# A nanobody against a Lacticaseibacillus alpha/beta hydrolase

A lone tryptophan, set in a helix near strands rich in hydrophobic residues, marks the site on this Lacticaseibacillus alpha/beta hydrolase. The binder is a nanobody, numbered sequentially along its chain. All structures and binding effects here are computed, not measured, and may be mistaken.

Target sequence: MAQQLNLYYDDIHQLALDLYAPRGAAKAGIIMIHGGGWFRGDKRKEADWAKRLNDRDFFVIAPNYRENTAGHWPAPLVDMDRLWTWIQKRDLPFNKRAIAAVGGSAGGNMAVEMAIKYGIPAVSSVAF

Starting nanobody: EVQLVESGGGLVQAGGSLRLSCVASGIIDELLFMAWYRQPPGNERDWVATILLEMTSYADSVKGRFTVSRDNAKNTLYLQMNSLEPEDTATYYCWDLVNAIWGQGTLVTVSS

In silico complex, binder last:
């Protein structure tokens, strides 16, 4: 198991991501987007899901993003655009054409928005 | 070699139903992460539905009308489409994330 924590994809807003690599060759990449209130939520849920996905040979990218109220939309979508650019430019150990987004609550909304914008598959589920 | 073959498309009147199938051949592992897309005539390909493990998600335009499911014993992904509307007219494609492959598509035409 290989982890890289707190890689910055946006220095201006101090937005970071974590990478979770499977033991073997990665079959695909999954952007795992937390729901709103992660700072109050259970970080063990993120680690548990990353392990479950790594055990199925998925490479996991777990970003933070700017959470906002209804008056601050669309800052999280701008963050996802910056994240997408970071992913496309970085040498990651999976086929970048095999990439999907998953998340729960607000993270699930973000995953669906990425599906619409980038044409990647998405899952929005409370299980995340 | 891995292949995906869609079937079940056709002409149907508005309000009708169709079930699409996507049969995977050459796959030795469980179908873990699969999706349906559609391409309306003259338009871009749009995401429709996803299944990952036991979890499913749908585009807003099809929620409540379409259901994705999987039968791993038959290596088949299904899309049940109910209450079809003319706007659902498209070529439907299945996609397998793990193998990064598309099917060749099946045409659905919904007449008013």

Each step makes one replacement in the incumbent, the best design so far, and is judged against it.

## V to I at position 98

The binder's V98, in CDR3, rests against target K27 and F58. Is the isoleucine variant predicted to be the better binder?

No, it is predicted worse. I98 keeps the same partners, while binder L52 gains target F58 and binder F33 loses target V102. These contacts do not explain the decline.

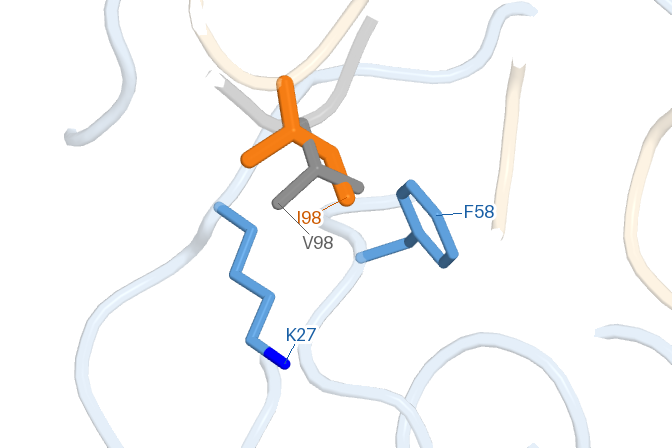
V to I at position 98 beside K27 and F58, with the old side chain gray, the new one orange and target residues blue. Here and below, any dashes link polar atoms that lie close in one sampled model; only those that persist from model to model count as bonds in the text.

## L to V at position 52

Binder L52, in CDR2, touches target V123. Is valine's predicted effect on affinity positive, negative or null?

Strongly negative. No reliable binding arrangement emerges. The shorter side chain may leave a gap over the hydrophobic strand.

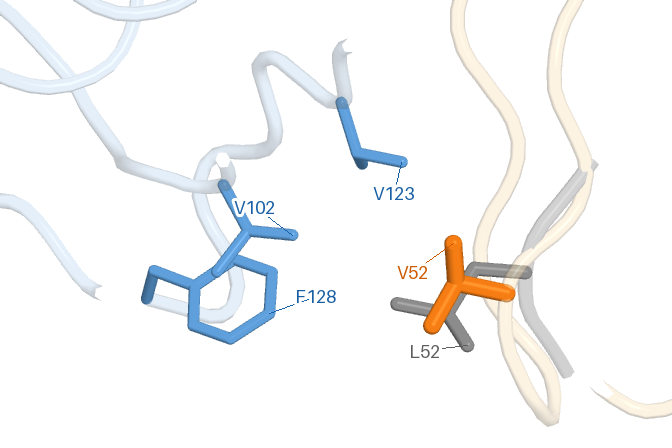
L to V at position 52, with target V102, V123 and F128.

## W to N at position 95

Binder W95, in CDR3, lies against target P121. Does asparagine strengthen the modelled hold on the target?

No, predicted binding weakens. The asparagine only grazes P121, and neighboring contacts rearrange. Aromatic rings pack well against proline, and a small amide is probably a poor substitute.

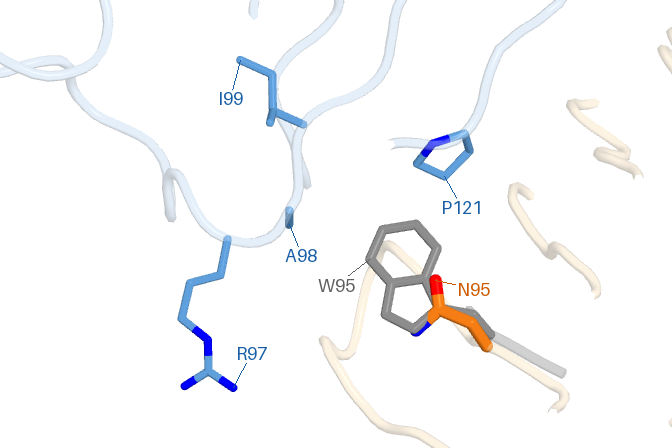
W to N at position 95, with target R97, A98, I99 and P121.

## T to I at position 50

Binder T50, in CDR2, touches target A122 and V123 and hydrogen-bonds to the A122 backbone. Is predicted binding impaired by isoleucine?

Yes, severely, and the model cannot place the binder with confidence. Isoleucine keeps threonine's branching but adds bulk and lacks the hydroxyl, either of which could matter so near the target's backbone.

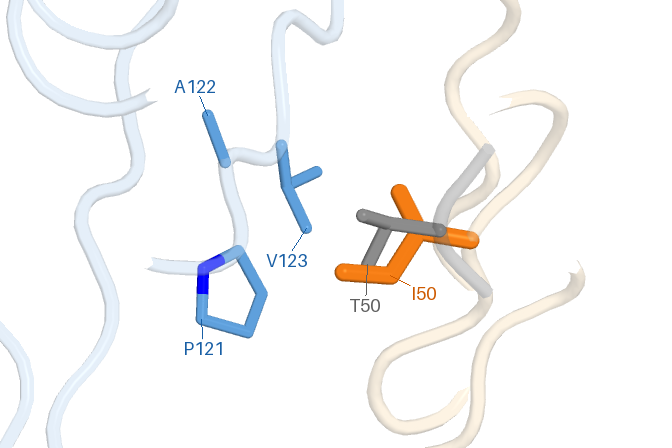
T to I at position 50, with target P121, A122 and V123.

## T to L at position 50

The same threonine, bonded to target A122, now becomes leucine. Is this variant predicted to bind better?

No, worse. L50 touches only target V123, and the hydrogen bond is gone. In the binder's framework, Y37 loses target G119 and W47 loses target V112. Both replacements suggest that a small polar residue helps seat the binder here.

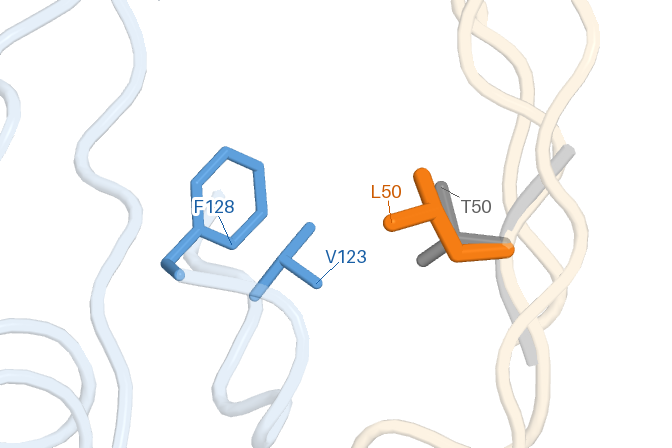
T to L at position 50, with the old binder laid onto the new pose and target V123 and F128 drawn.

## L to S at position 52

Serine takes the place of binder L52, which contacts target V123. Is the expected effect on affinity positive, negative or null?

Negative, by a large margin. As with valine, no dependable pose appears, suggesting that this spot needs hydrophobic bulk.

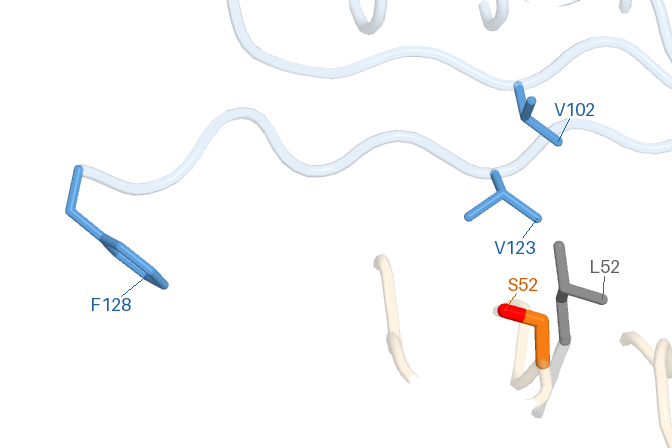
L to S at position 52, with target V102, V123 and F128.

## S to H at position 57

Binder S57, in CDR2, touches target V123 and hydrogen-bonds to the backbone of target S124. Does histidine strengthen predicted binding?

No, it weakens it. H57 keeps both interactions and also presses against S124, but binder W47 loses target V112 and A122. The ring may crowd its neighbor.

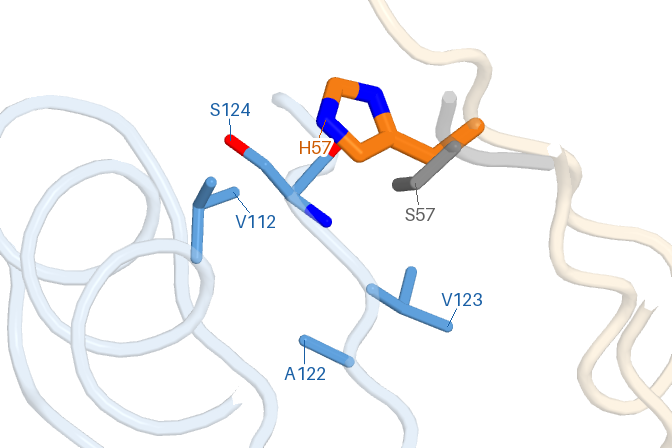
S to H at position 57, with target V112, A122, V123 and S124.

## M to W at position 55

Binder M55, in CDR2, meets target W49, S125 and F128. Is modelled binding impaired by tryptophan?

Yes. W55 keeps W49 and F128 and trades S125 for A127, while binder F33 and L97 lose target V102 and A100, respectively. A rigid ring perhaps adapts less well than flexible methionine.

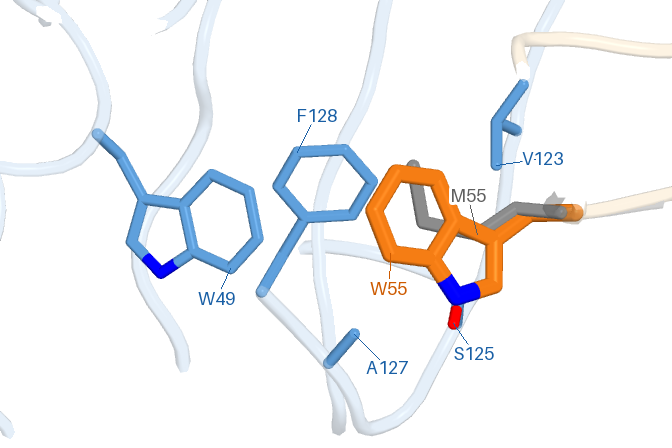
M to W at position 55, with target W49, V123, S125, A127 and F128.

## W to Y at position 95

Tyrosine replaces binder W95 against target P121. Is this variant predicted to be the better binder?

No, it is predicted comparable, so the incumbent stays. Y95 keeps P121 and adds a hydrogen bond to the backbone of target R97. Given asparagine's result, an aromatic face seems to be the useful feature.

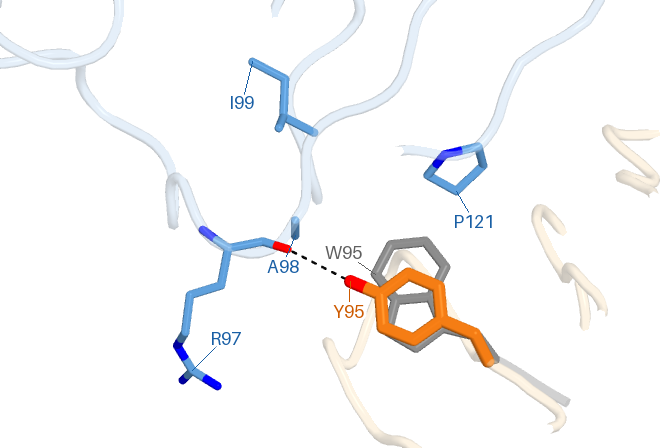
W to Y at position 95, with target R97, A98, I99 and P121.

## F to R at position 33

Binder F33, in CDR1, sits among target I30, A100, V102, P121 and V123. Is arginine's computed effect on affinity positive, negative or null?

Sharply negative, with no convincing model of the complex. Burying a charge among these nonpolar residues is probably costly.

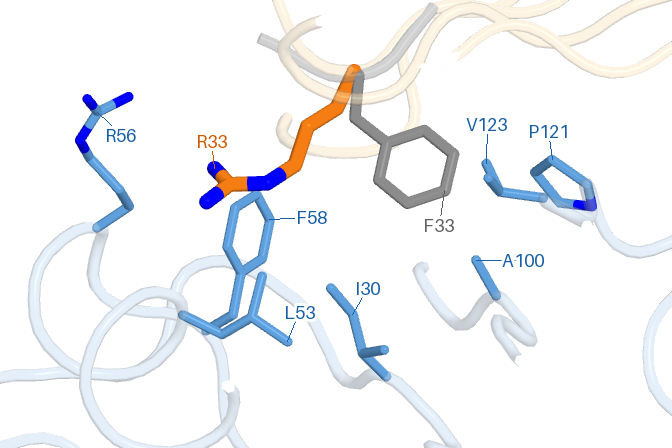
F to R at position 33, with the variant laid onto the earlier design's pose and target I30, L53, R56, F58, A100, P121 and V123 drawn.

## L to F at position 52

Binder L52, against target V123, becomes phenylalanine. Does this strengthen the predicted hold?

Yes, and the variant becomes the incumbent. F52 keeps V123 and reaches target I30, L53 and F58. The ring likely fills hydrophobic space that smaller residues leave open, outweighing the loss of binder D29's salt bridge to target K27 and binder M55's contact with target W49.

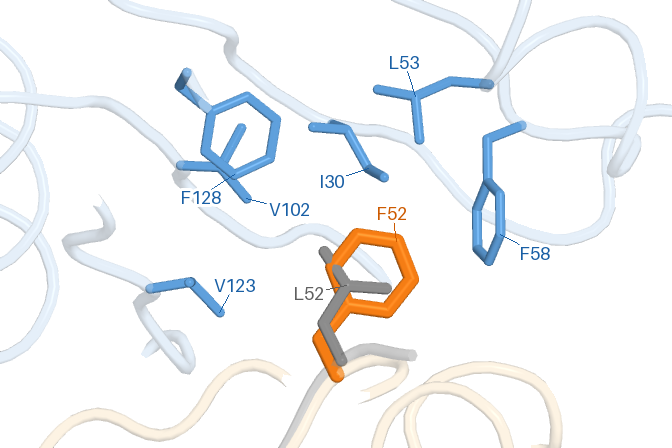
L to F at position 52, with target I30, L53, F58, V102, V123 and F128.

## A to L at position 100

The binder's A100, in CDR3, just brushes target N95 and A98. Is predicted binding impaired by leucine?

Yes, it is. L100 packs against target N95, R97 and A98, but binder F52 loses target I30 and binder L97 loses the target's A100. Bulk at this largely polar rim may disturb the central fit.

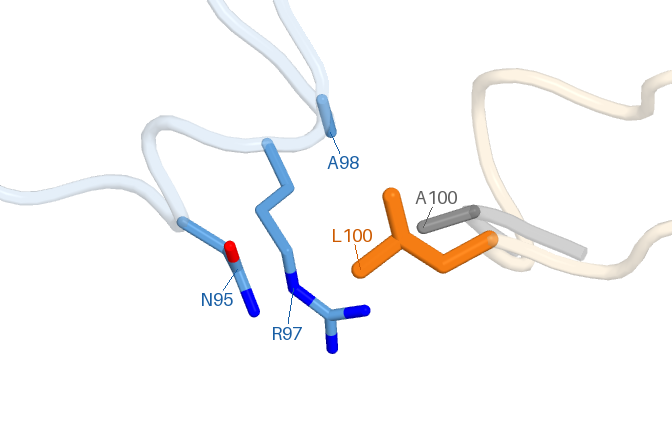
A to L at position 100, with target N95, R97 and A98.

## V to L at position 98

Binder V98, still beside target K27 and F58, becomes leucine. Is the variant predicted to bind better?

Yes, and it is the new incumbent. L98 keeps those partners, binder D29 regains its salt bridge to K27, and binder F33 picks up F58. Isoleucine is the same size, so shape may matter, though it was tried before F52 was present.

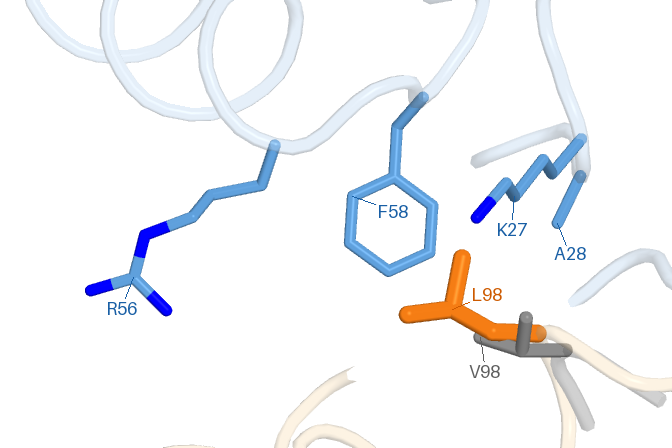
V to L at position 98, with target K27, A28, R56 and F58.

## S to N at position 57

Asparagine replaces binder S57, which touches target V123 and bonds to the S124 backbone. Is the predicted effect on affinity positive, negative or null?

Heavily negative. N57 keeps both interactions, but binder W47 loses target A122, as with histidine, and binder F33 and F52 lose target F58 and I30, respectively. Crowding is plausible, though the contacts do not account for so large a drop.

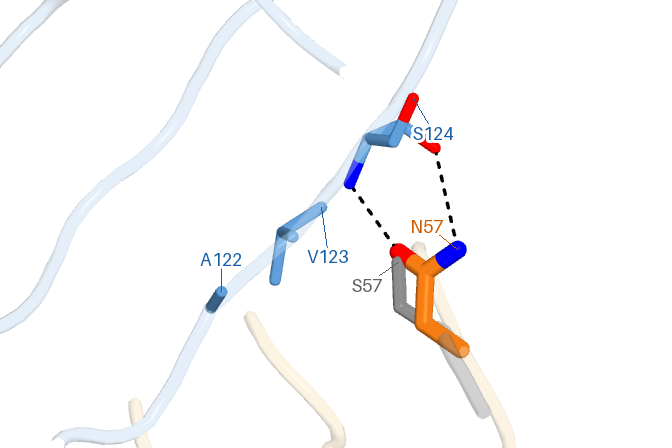
S to N at position 57, with target A122, V123 and S124.

## L to Q at position 98

Binder L98 lies against target K27 and F58. Does glutamine strengthen modelled binding?

No, it stays roughly where it was, and leucine is retained. Q98 keeps F58 but lets go of K27. Like leucine, and unlike valine or isoleucine, glutamine is unbranched next to the backbone, which may count for more here than polarity.

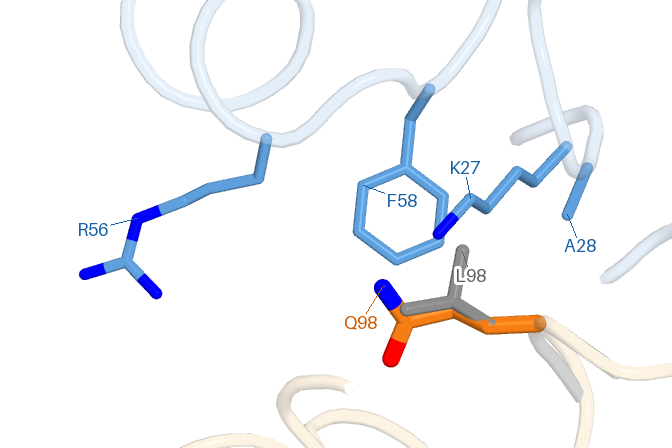
L to Q at position 98, with target K27, A28, R56 and F58.

## S to T at position 57

Binder S57, against target V123 and bonded to the S124 backbone, becomes threonine. Is predicted binding impaired?

Not at all; it is enhanced, and this variant becomes the incumbent. T57 keeps both interactions and adds target A122. Binder L97 gains target F58, while binder F52 loses target I30. A methyl group probably adds packing without the longer reach of histidine or asparagine.

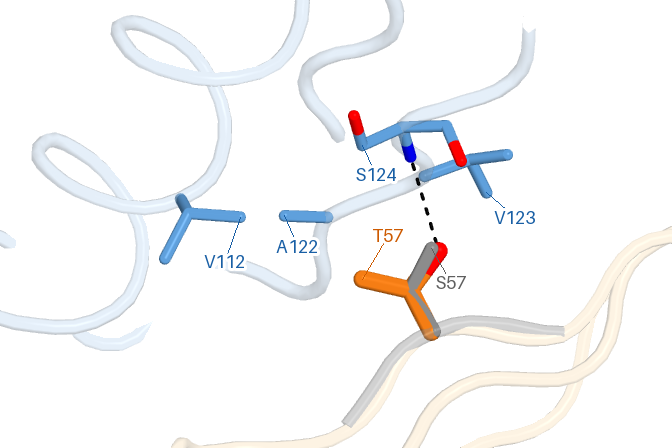
S to T at position 57, with target V112, A122, V123 and S124.

## The resulting design

The best design carries F52, T57 and L98. It is predicted to bind far better than the start, with a confidently modelled interface.

Final sequence: EVQLVESGGGLVQAGGSLRLSCVASGIIDELLFMAWYRQPPGNERDWVATIFLEMTTYADSVKGRFTVSRDNAKNTLYLQMNSLEPEDTATYYCWDLLNAIWGQGTLVTVSS

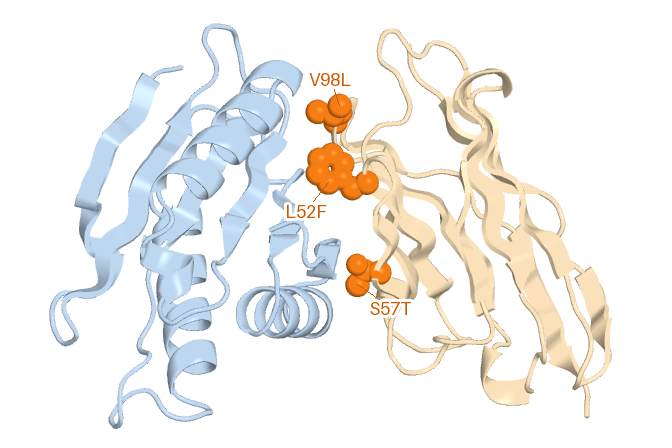
The whole final complex, with the target pale blue, the binder pale orange and side chains that differ from the start as orange spheres.

## What this target wants

The predictions favor a binder that covers the hydrophobic strands around target I30, F58, A100, V102 and V123. Phenylalanines at binder positions 33 and 52 suit this surface, flanked by L32, W47 and L97. Arginine at 33 and small residues at 52 are the choices to avoid.

Along target A122 to S124, they favor compact threonines at binder positions 50 and 57, each hydrogen-bonded to the backbone. The larger residues tried at both positions lower predicted affinity.

At the edges, the modelled preferences in the binder are tryptophan or tyrosine at 95, leucine or glutamine at 98, methionine over tryptophan at 55, and alanine over leucine at 100. Binder D29 and E30 form salt bridges with target K27 and R56, though no step tests them. Extra contact at the rim is best avoided when it costs packing at the center.